# Minibinder variants against a Burkholderiales TonB family protein

A tyrosine projecting from a target helix lay at the centre of this site on a TonB family protein from Burkholderiales, with arginines farther along the helix and an acidic loop nearby. All structures and binding outcomes here were computed, and none was checked by experiment.

Target sequence: MPMHRPVPVASWSVVAGGMGAGGGGGGRAGNATYGQYLAYALQRAVQRDQATARLAYPQLLVNLWLDESGHITRVELVRSSGDAKTDEALLNALRAIGRVDEKPPAGLTFPARVAMQARRP

Starting binder, 88 residues: MSIKEKLDRMEELFKKLGIDPKIAEKLRRIFNNPKLGKVEAIHVYMAFLGQVDEEKLSPEERRAFEEVERLFDEGMDWLEERRRRAEQ

Computed backbone of the complex, before any changes:
């Protein structure tokens, strides 16, 4: 029986730009908190996608657009992981999500810049 | 495991990892309050992550950390199911 391979440890965050720091202003903790939700939700979805679940990669950056209902309308690579096949797999996995469960707050602007990283433990 | 058992196990693992006991208390309050959900839980989870230095974890602590990650992920599924049932 083959040993179960450890899942890479992923570390995702929403980098400021359209989220919390830039889009929500200083008065609403909900925008920064939504960024944390988004990073977690995207990370989990990518970890569930067979094409990307076991990949390890250094940090790459993408821009992500959501509509008001939480549909992902556009994904754009900003900084490559250094491997084009990994980049393509990650972008395709993000596009395949389709929609996140929690809608963005009304004051949030896009794109959201997402930093993505996964390393072997 | 029931959600209560998952929360109890996470609290035990938090203690093993030296985590501020207030984090486990906040997490349990969110799971016990039907007006709160994944956004609030993830906010608390980020506080937990901020108390962990992954580079300094012993192998035993690493296993505990990984088990917390699995339990929290299962808790997120549970919160989503609760939300969906409340909307029906």
């Amino acid at each position: 029986m083959p040993m179960h391979r450890p899942v890479p440890v992923a570390s995702w965050s929403v980098v400021a730009g359209g989220m919390g720091a830039g889009g929500g202003g200083g008065g609403r903790a909900g925008n920064a908190t939504y960024g944390q939700y988004l990073a977690y939700a995207l990370q989990r979805a990518v970890q569930r996608d067979q094409a990307t679940a076991r990949l390890a990669y250094p940090q790459l950056l993408v821009n992500l657009w959501l509509d008001e209902s939480g549909h992902i309308t556009r994904v754009e690579l900003v900084r490559s992981s250094g491997d084009a096949k990994t980049d393509e797999a990650l972008l395709n996995a993000l596009r395949a999500i389709g929609r996140v469960d929690e809608k963005p707050p009304a004051g949030l602007t896009f794109p959201a810049r997402v930093a993505m990283q996964a390393r072997r433990p | 495991m029931s959600i209560k058992e998952k929360l109890d196990r996470m609290e035990e693992l938090f203690k093993k990892l030296g985590i501020d006991p207030k984090i486990a208390e906040k997490l349990r309050r969110i799971f016990n309050n039907p007006k709160l959900g994944k956004v609030e839980a993830i906010h608390v989870y980020m506080a937990f992550l901020g108390q962990v230095d992954e580079e300094k974890l012993s192998p035993e602590e690493r296993r505990a950390f990984e088990e917390v990650e699995r339990l929290f992920d299962e808790g997120m599924d549970w919160l989503e199911e609760r939300r969906r049932r409340a909307e029906q």

That tyrosine, target Tyr40, met the binder's third and fourth helices. Target Arg44 and Arg48 paired with binder aspartates, and the loop presented target Asp101 and Glu102. Each mutant was compared with its parent, the best design up to that point.

## Around target Tyr40 and out to the rim

Ile42→Trp enlarged a third-helix residue that rested against target Gln36, Tyr37 and Tyr40. The mutant was a poorer predicted binder. No reliable pose emerged, though the indole was plausibly too bulky for the space.

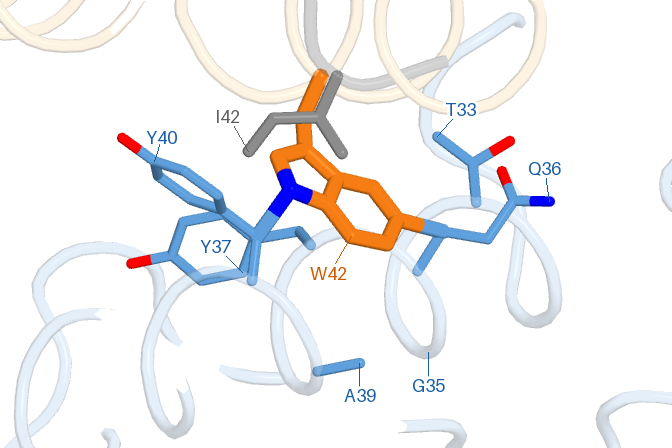
Ile42→Trp, with the old side chain gray, the new one orange and target residues, including Gln36, Tyr37 and Tyr40, blue. These views use one predicted model apiece and draw its polar contacts as dashes; the description keeps to bonds found in a majority of the models.

Phe72→Tyr added a hydroxyl to a fourth-helix ring that lay against target Tyr40. Predicted affinity fell. The binder could not be placed with confidence, so the cost of burying a polar group remained only a possible explanation.

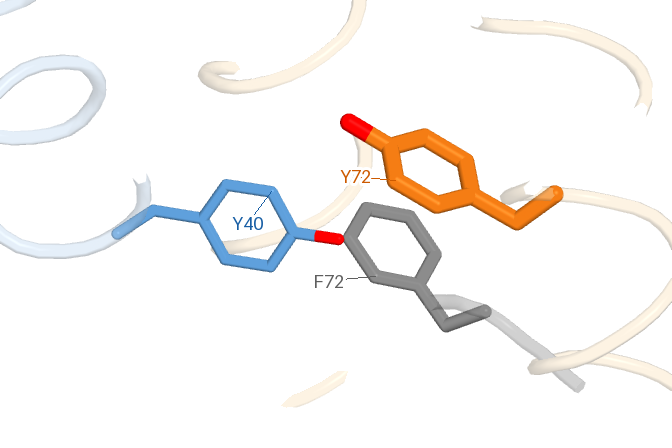
Phe72→Tyr beside target Tyr40.

Arg62→Lys altered a fourth-helix residue that only grazed target Val9. Predicted binding was essentially unchanged, and the starting design remained the parent. The lysine made no lasting contact, as might be expected at the rim.

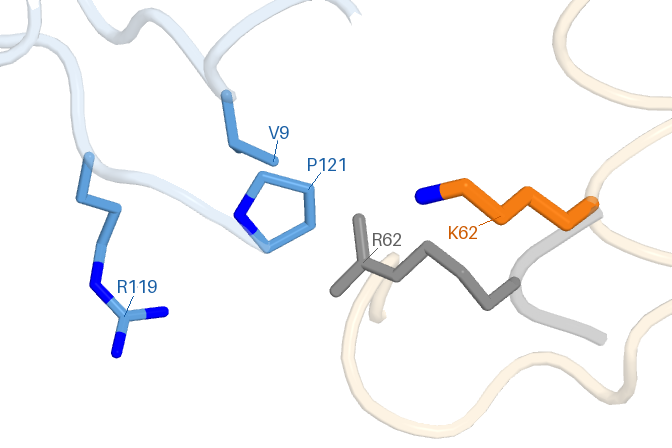
Arg62→Lys with target Val9, Arg119 and Pro121.

## Facing the acidic loop

Arg83→Lys made the same exchange late in the fourth helix, where the arginine brushed target Asp101 and Glu102. Predicted affinity rose sharply, and the mutant became the parent. Lys83 hydrogen-bonded to the backbone of Asp101 and formed a salt bridge with Glu102, suggesting that its compact charged tip fitted the loop better in this parent. Other contacts also moved: binder Glu80 no longer sat close to the like charge of Glu102.

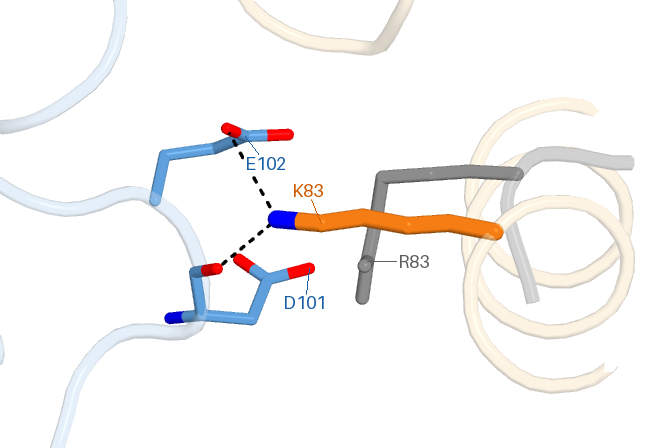
Arg83→Lys with target Asp101 and Glu102.

## Beside target Thr33 and Gln36

His43→Tyr replaced a third-helix residue that touched target Thr33 and hydrogen-bonded to Gln36. The mutant ranked far lower. Tyrosine lay against target Thr33 and Tyr37, but the hydrogen bond was gone and the binder had shifted, separating its Val39 from Thr33. The larger ring probably could not reproduce histidine's polar geometry.

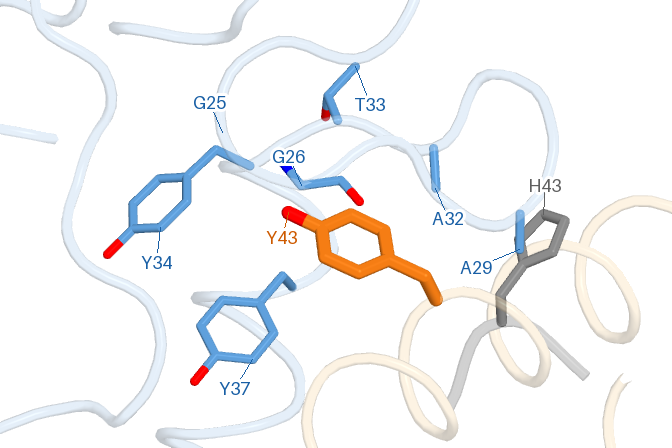
His43→Tyr with target residues including Thr33, Tyr34 and Tyr37.

His43→Lys put a flexible cation at the same contact with target Thr33 and Gln36. It was predicted to impair binding severely. The pose moved again, and the lysine found no stable partner. Both replacements suggested that histidine's small, hydrogen-bonding ring helped hold the helix in register.

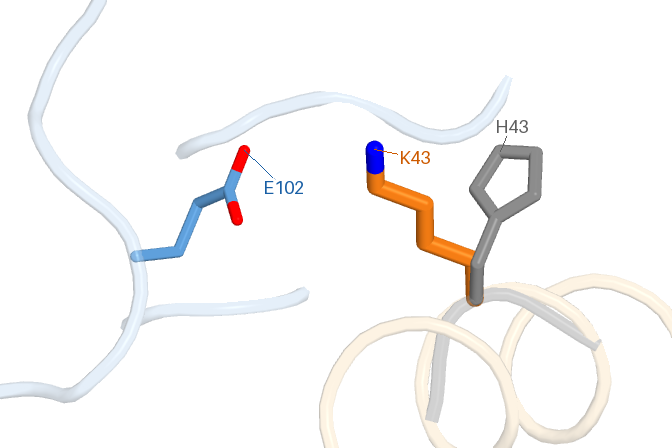
His43→Lys with target Glu102, the old binder superposed on the new pose.

## Between target Arg44 and Asp101

Glu80→Asn neutralised a fourth-helix residue that formed a salt bridge with target Arg44 while lying near the negative Asp101. The predicted effect was strongly negative. Asn80 scarcely reached Asp101 and lost the bridge, which was apparently worth more than any relief from repulsion.

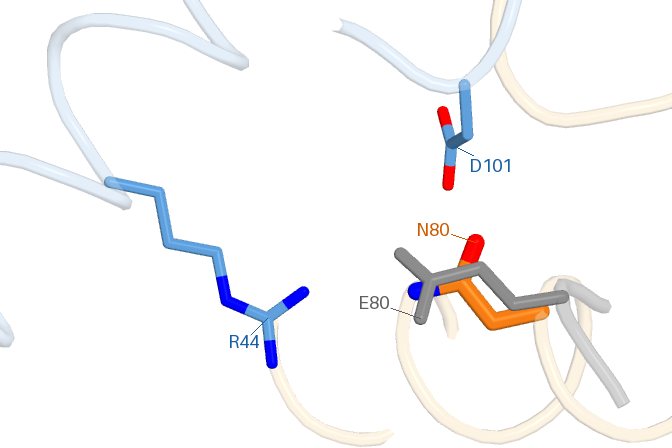
Glu80→Asn with target Arg44 and Asp101.

## Along target Tyr37 and Tyr40

Val39→Pro changed a third-helix residue nestled against target Thr33, Tyr37 and Glu102. The mutant was a much poorer predicted binder, with no dependable pose. Proline lacks an amide hydrogen and constrains the backbone, so it may have disturbed both the helix and its packing.

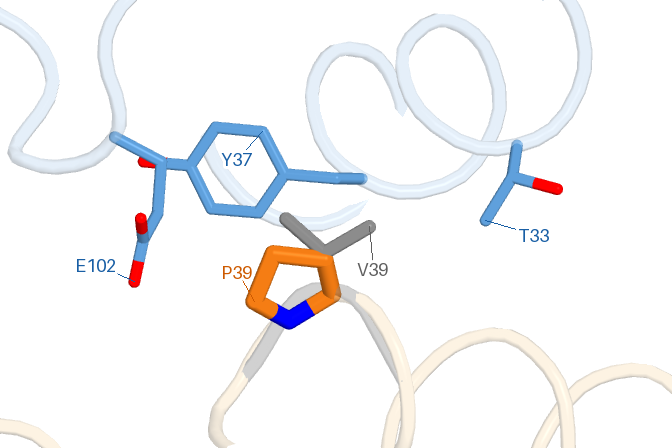
Val39→Pro, overlaid on the parent's pose, with target Thr33, Tyr37 and Glu102.

Ile42→Val shortened a side chain that, in this parent, touched target Tyr37 and Tyr40. The mutant ranked higher and became the parent. Valine kept both contacts and also met target Gln36. Taken with the tryptophan result, this suggested a tight space where a smaller branched residue let the helices settle together.

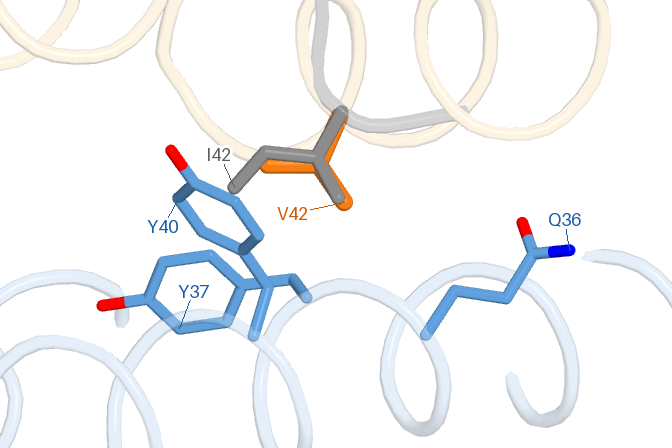
Ile42→Val with target Gln36, Tyr37 and Tyr40.

Tyr45→Glu exchanged a third-helix ring that leaned on target Tyr40 for a carboxylate. Predicted affinity fell steeply. No trustworthy pose was obtained, but the mutation probably removed aromatic packing and brought a charge into a largely nonpolar patch.

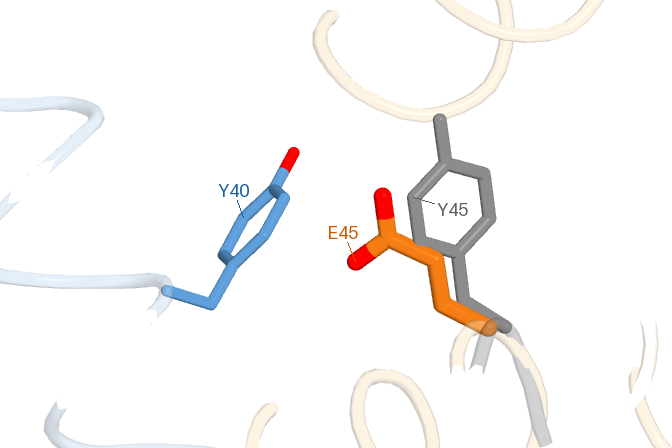
Tyr45→Glu, overlaid on the parent's pose, with target Tyr40.

## The charged side of the site

Asp73→Glu lengthened a fourth-helix residue that formed salt bridges with target Arg44 and Arg48 and a backbone hydrogen bond to Arg44. The mutant ranked about level with the parent and was not kept. Glu73 hydrogen-bonded to target Tyr40 and paired with Arg44 but not Arg48, while binder Asp77 and Glu80 lost their bridges to Arg44. Gains and losses seemed to cancel.

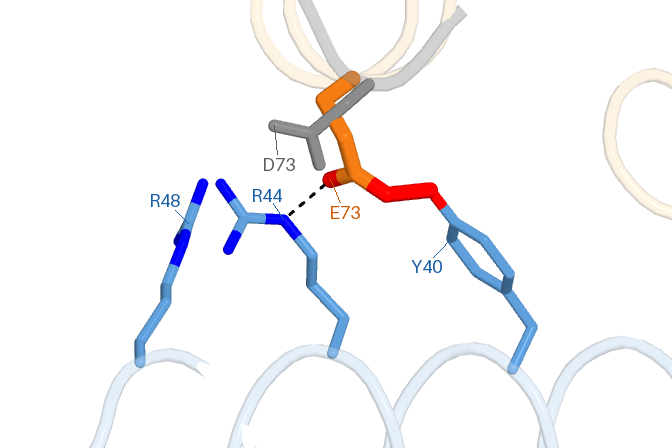
Asp73→Glu with target Tyr40, Arg44 and Arg48.

Lys38→Gly removed a third-helix side chain that touched target Tyr37 and formed a salt bridge with Asp101, close to the positive Arg44. The mutation was predicted to improve binding and was carried forward. The Gly38 backbone hydrogen-bonded to target Glu102, although binder Lys83 lost its bridge to that residue. The new bond and reduced repulsion from Arg44 may have outweighed the lost ion pairs.

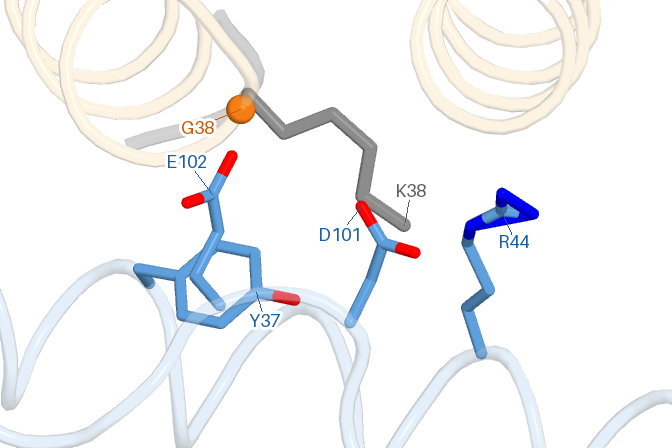
Lys38→Gly with target Tyr37, Arg44, Asp101 and Glu102.

Asp73→Ser took the charge from a residue still paired with target Arg44 and Arg48. The predicted effect was neutral, and aspartate stayed. Serine hydrogen-bonded to both arginines, and binder Glu55 gained a salt bridge with target Arg119. As with glutamate, a different polar partner appeared sufficient here.

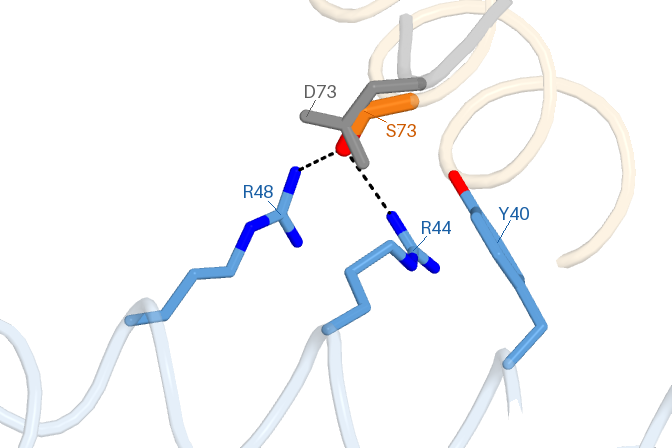
Asp73→Ser with target Tyr40, Arg44 and Arg48.

## The target loop from Arg99 to Glu102

Lys83→Tyr replaced the amine that hydrogen-bonded to the backbone of target Asp101, near the positive Arg99. The mutant ranked lower. Tyrosine rested against Asp101 without that bond, and packing alone was probably an inadequate substitute.

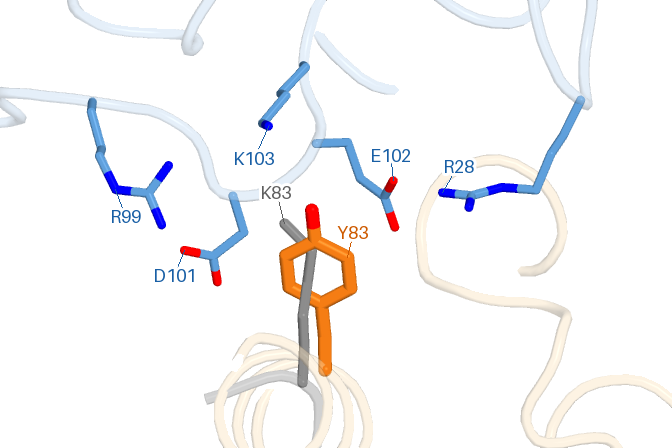
Lys83→Tyr with target residues including Arg99, Asp101 and Glu102.

Lys83→Arg restored the starting residue at the same contact with target Asp101. Predicted affinity held about steady, and lysine was retained. Arginine now made the backbone hydrogen bond and added a salt bridge to Asp101, whereas in the starting design it had hardly reached the loop. Engaging the loop thus seemed to matter more than which cation did so, and the intervening mutations may have let arginine manage it.

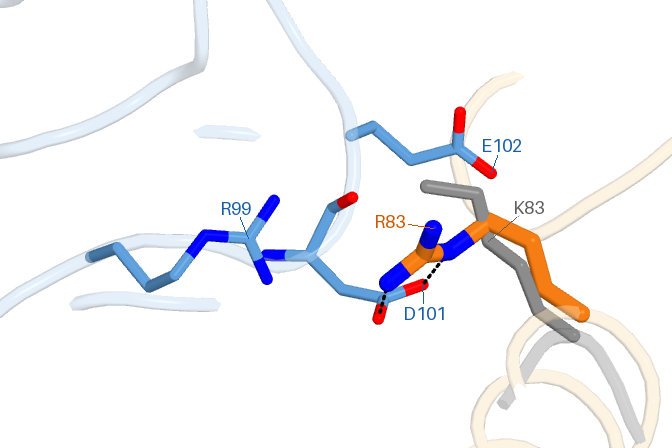
Lys83→Arg with target Arg99, Asp101 and Glu102.

Gly38→Asp added a side chain where the binder's backbone hydrogen-bonded to target Glu102. The mutant was a far poorer predicted binder. Aspartate touched target Tyr37 and Glu102, but lost the hydrogen bond and sat close to both loop carboxylates. Repulsion likely dominated, even though binder Lys83 regained its bridge to Glu102.

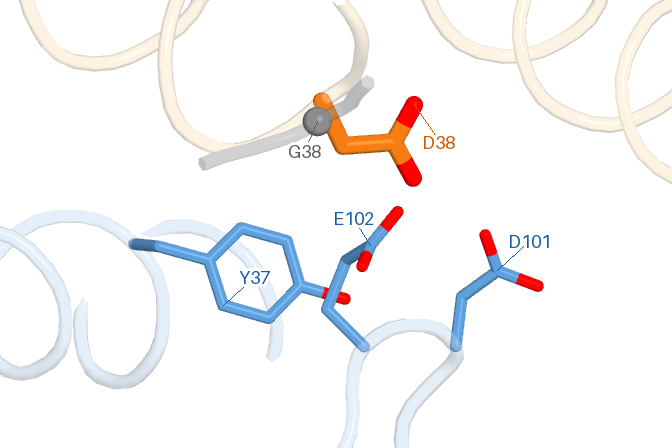
Gly38→Asp with target Tyr37, Asp101 and Glu102.

## The whole interface

The best design was Lys38→Gly/Ile42→Val/Arg83→Lys, which ranked far higher than the start and had a confidently predicted interface.

Final sequence: MSIKEKLDRMEELFKKLGIDPKIAEKLRRIFNNPKLGGVEAVHVYMAFLGQVDEEKLSPEERRAFEEVERLFDEGMDWLEERKRRAEQ

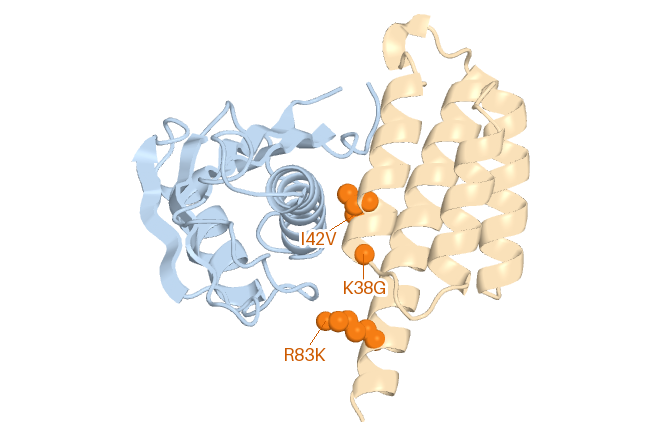
The final complex, with the target pale blue, the binder pale orange and side chains that differ from the start as orange spheres.

The predictions favored a close-fitting, largely nonpolar surface over target Tyr37 and Tyr40, built from binder Val39, Val42, Tyr45 and Phe72 together with the untested Met46 and Met76. They preferred small branched residues at 39 and 42, the existing aromatic rings at 45 and 72, and histidine at 43 to hydrogen-bond with target Gln36. Proline at 39, tryptophan at 42, tyrosine or lysine at 43, glutamate at 45 and tyrosine at 72 were all disfavored.

Opposite the target's Arg44 and Arg48, the predictions favored keeping binder Glu80 alongside the untested Asp77, while position 73 accepted either acid or serine. At the acidic loop, they favored a cation at 83 able to reach the backbone of target Asp101, rather than an aromatic ring. At 38 they preferred glycine, with its backbone bond to target Glu102, over either charged residue tried, and an acid there was especially to be avoided.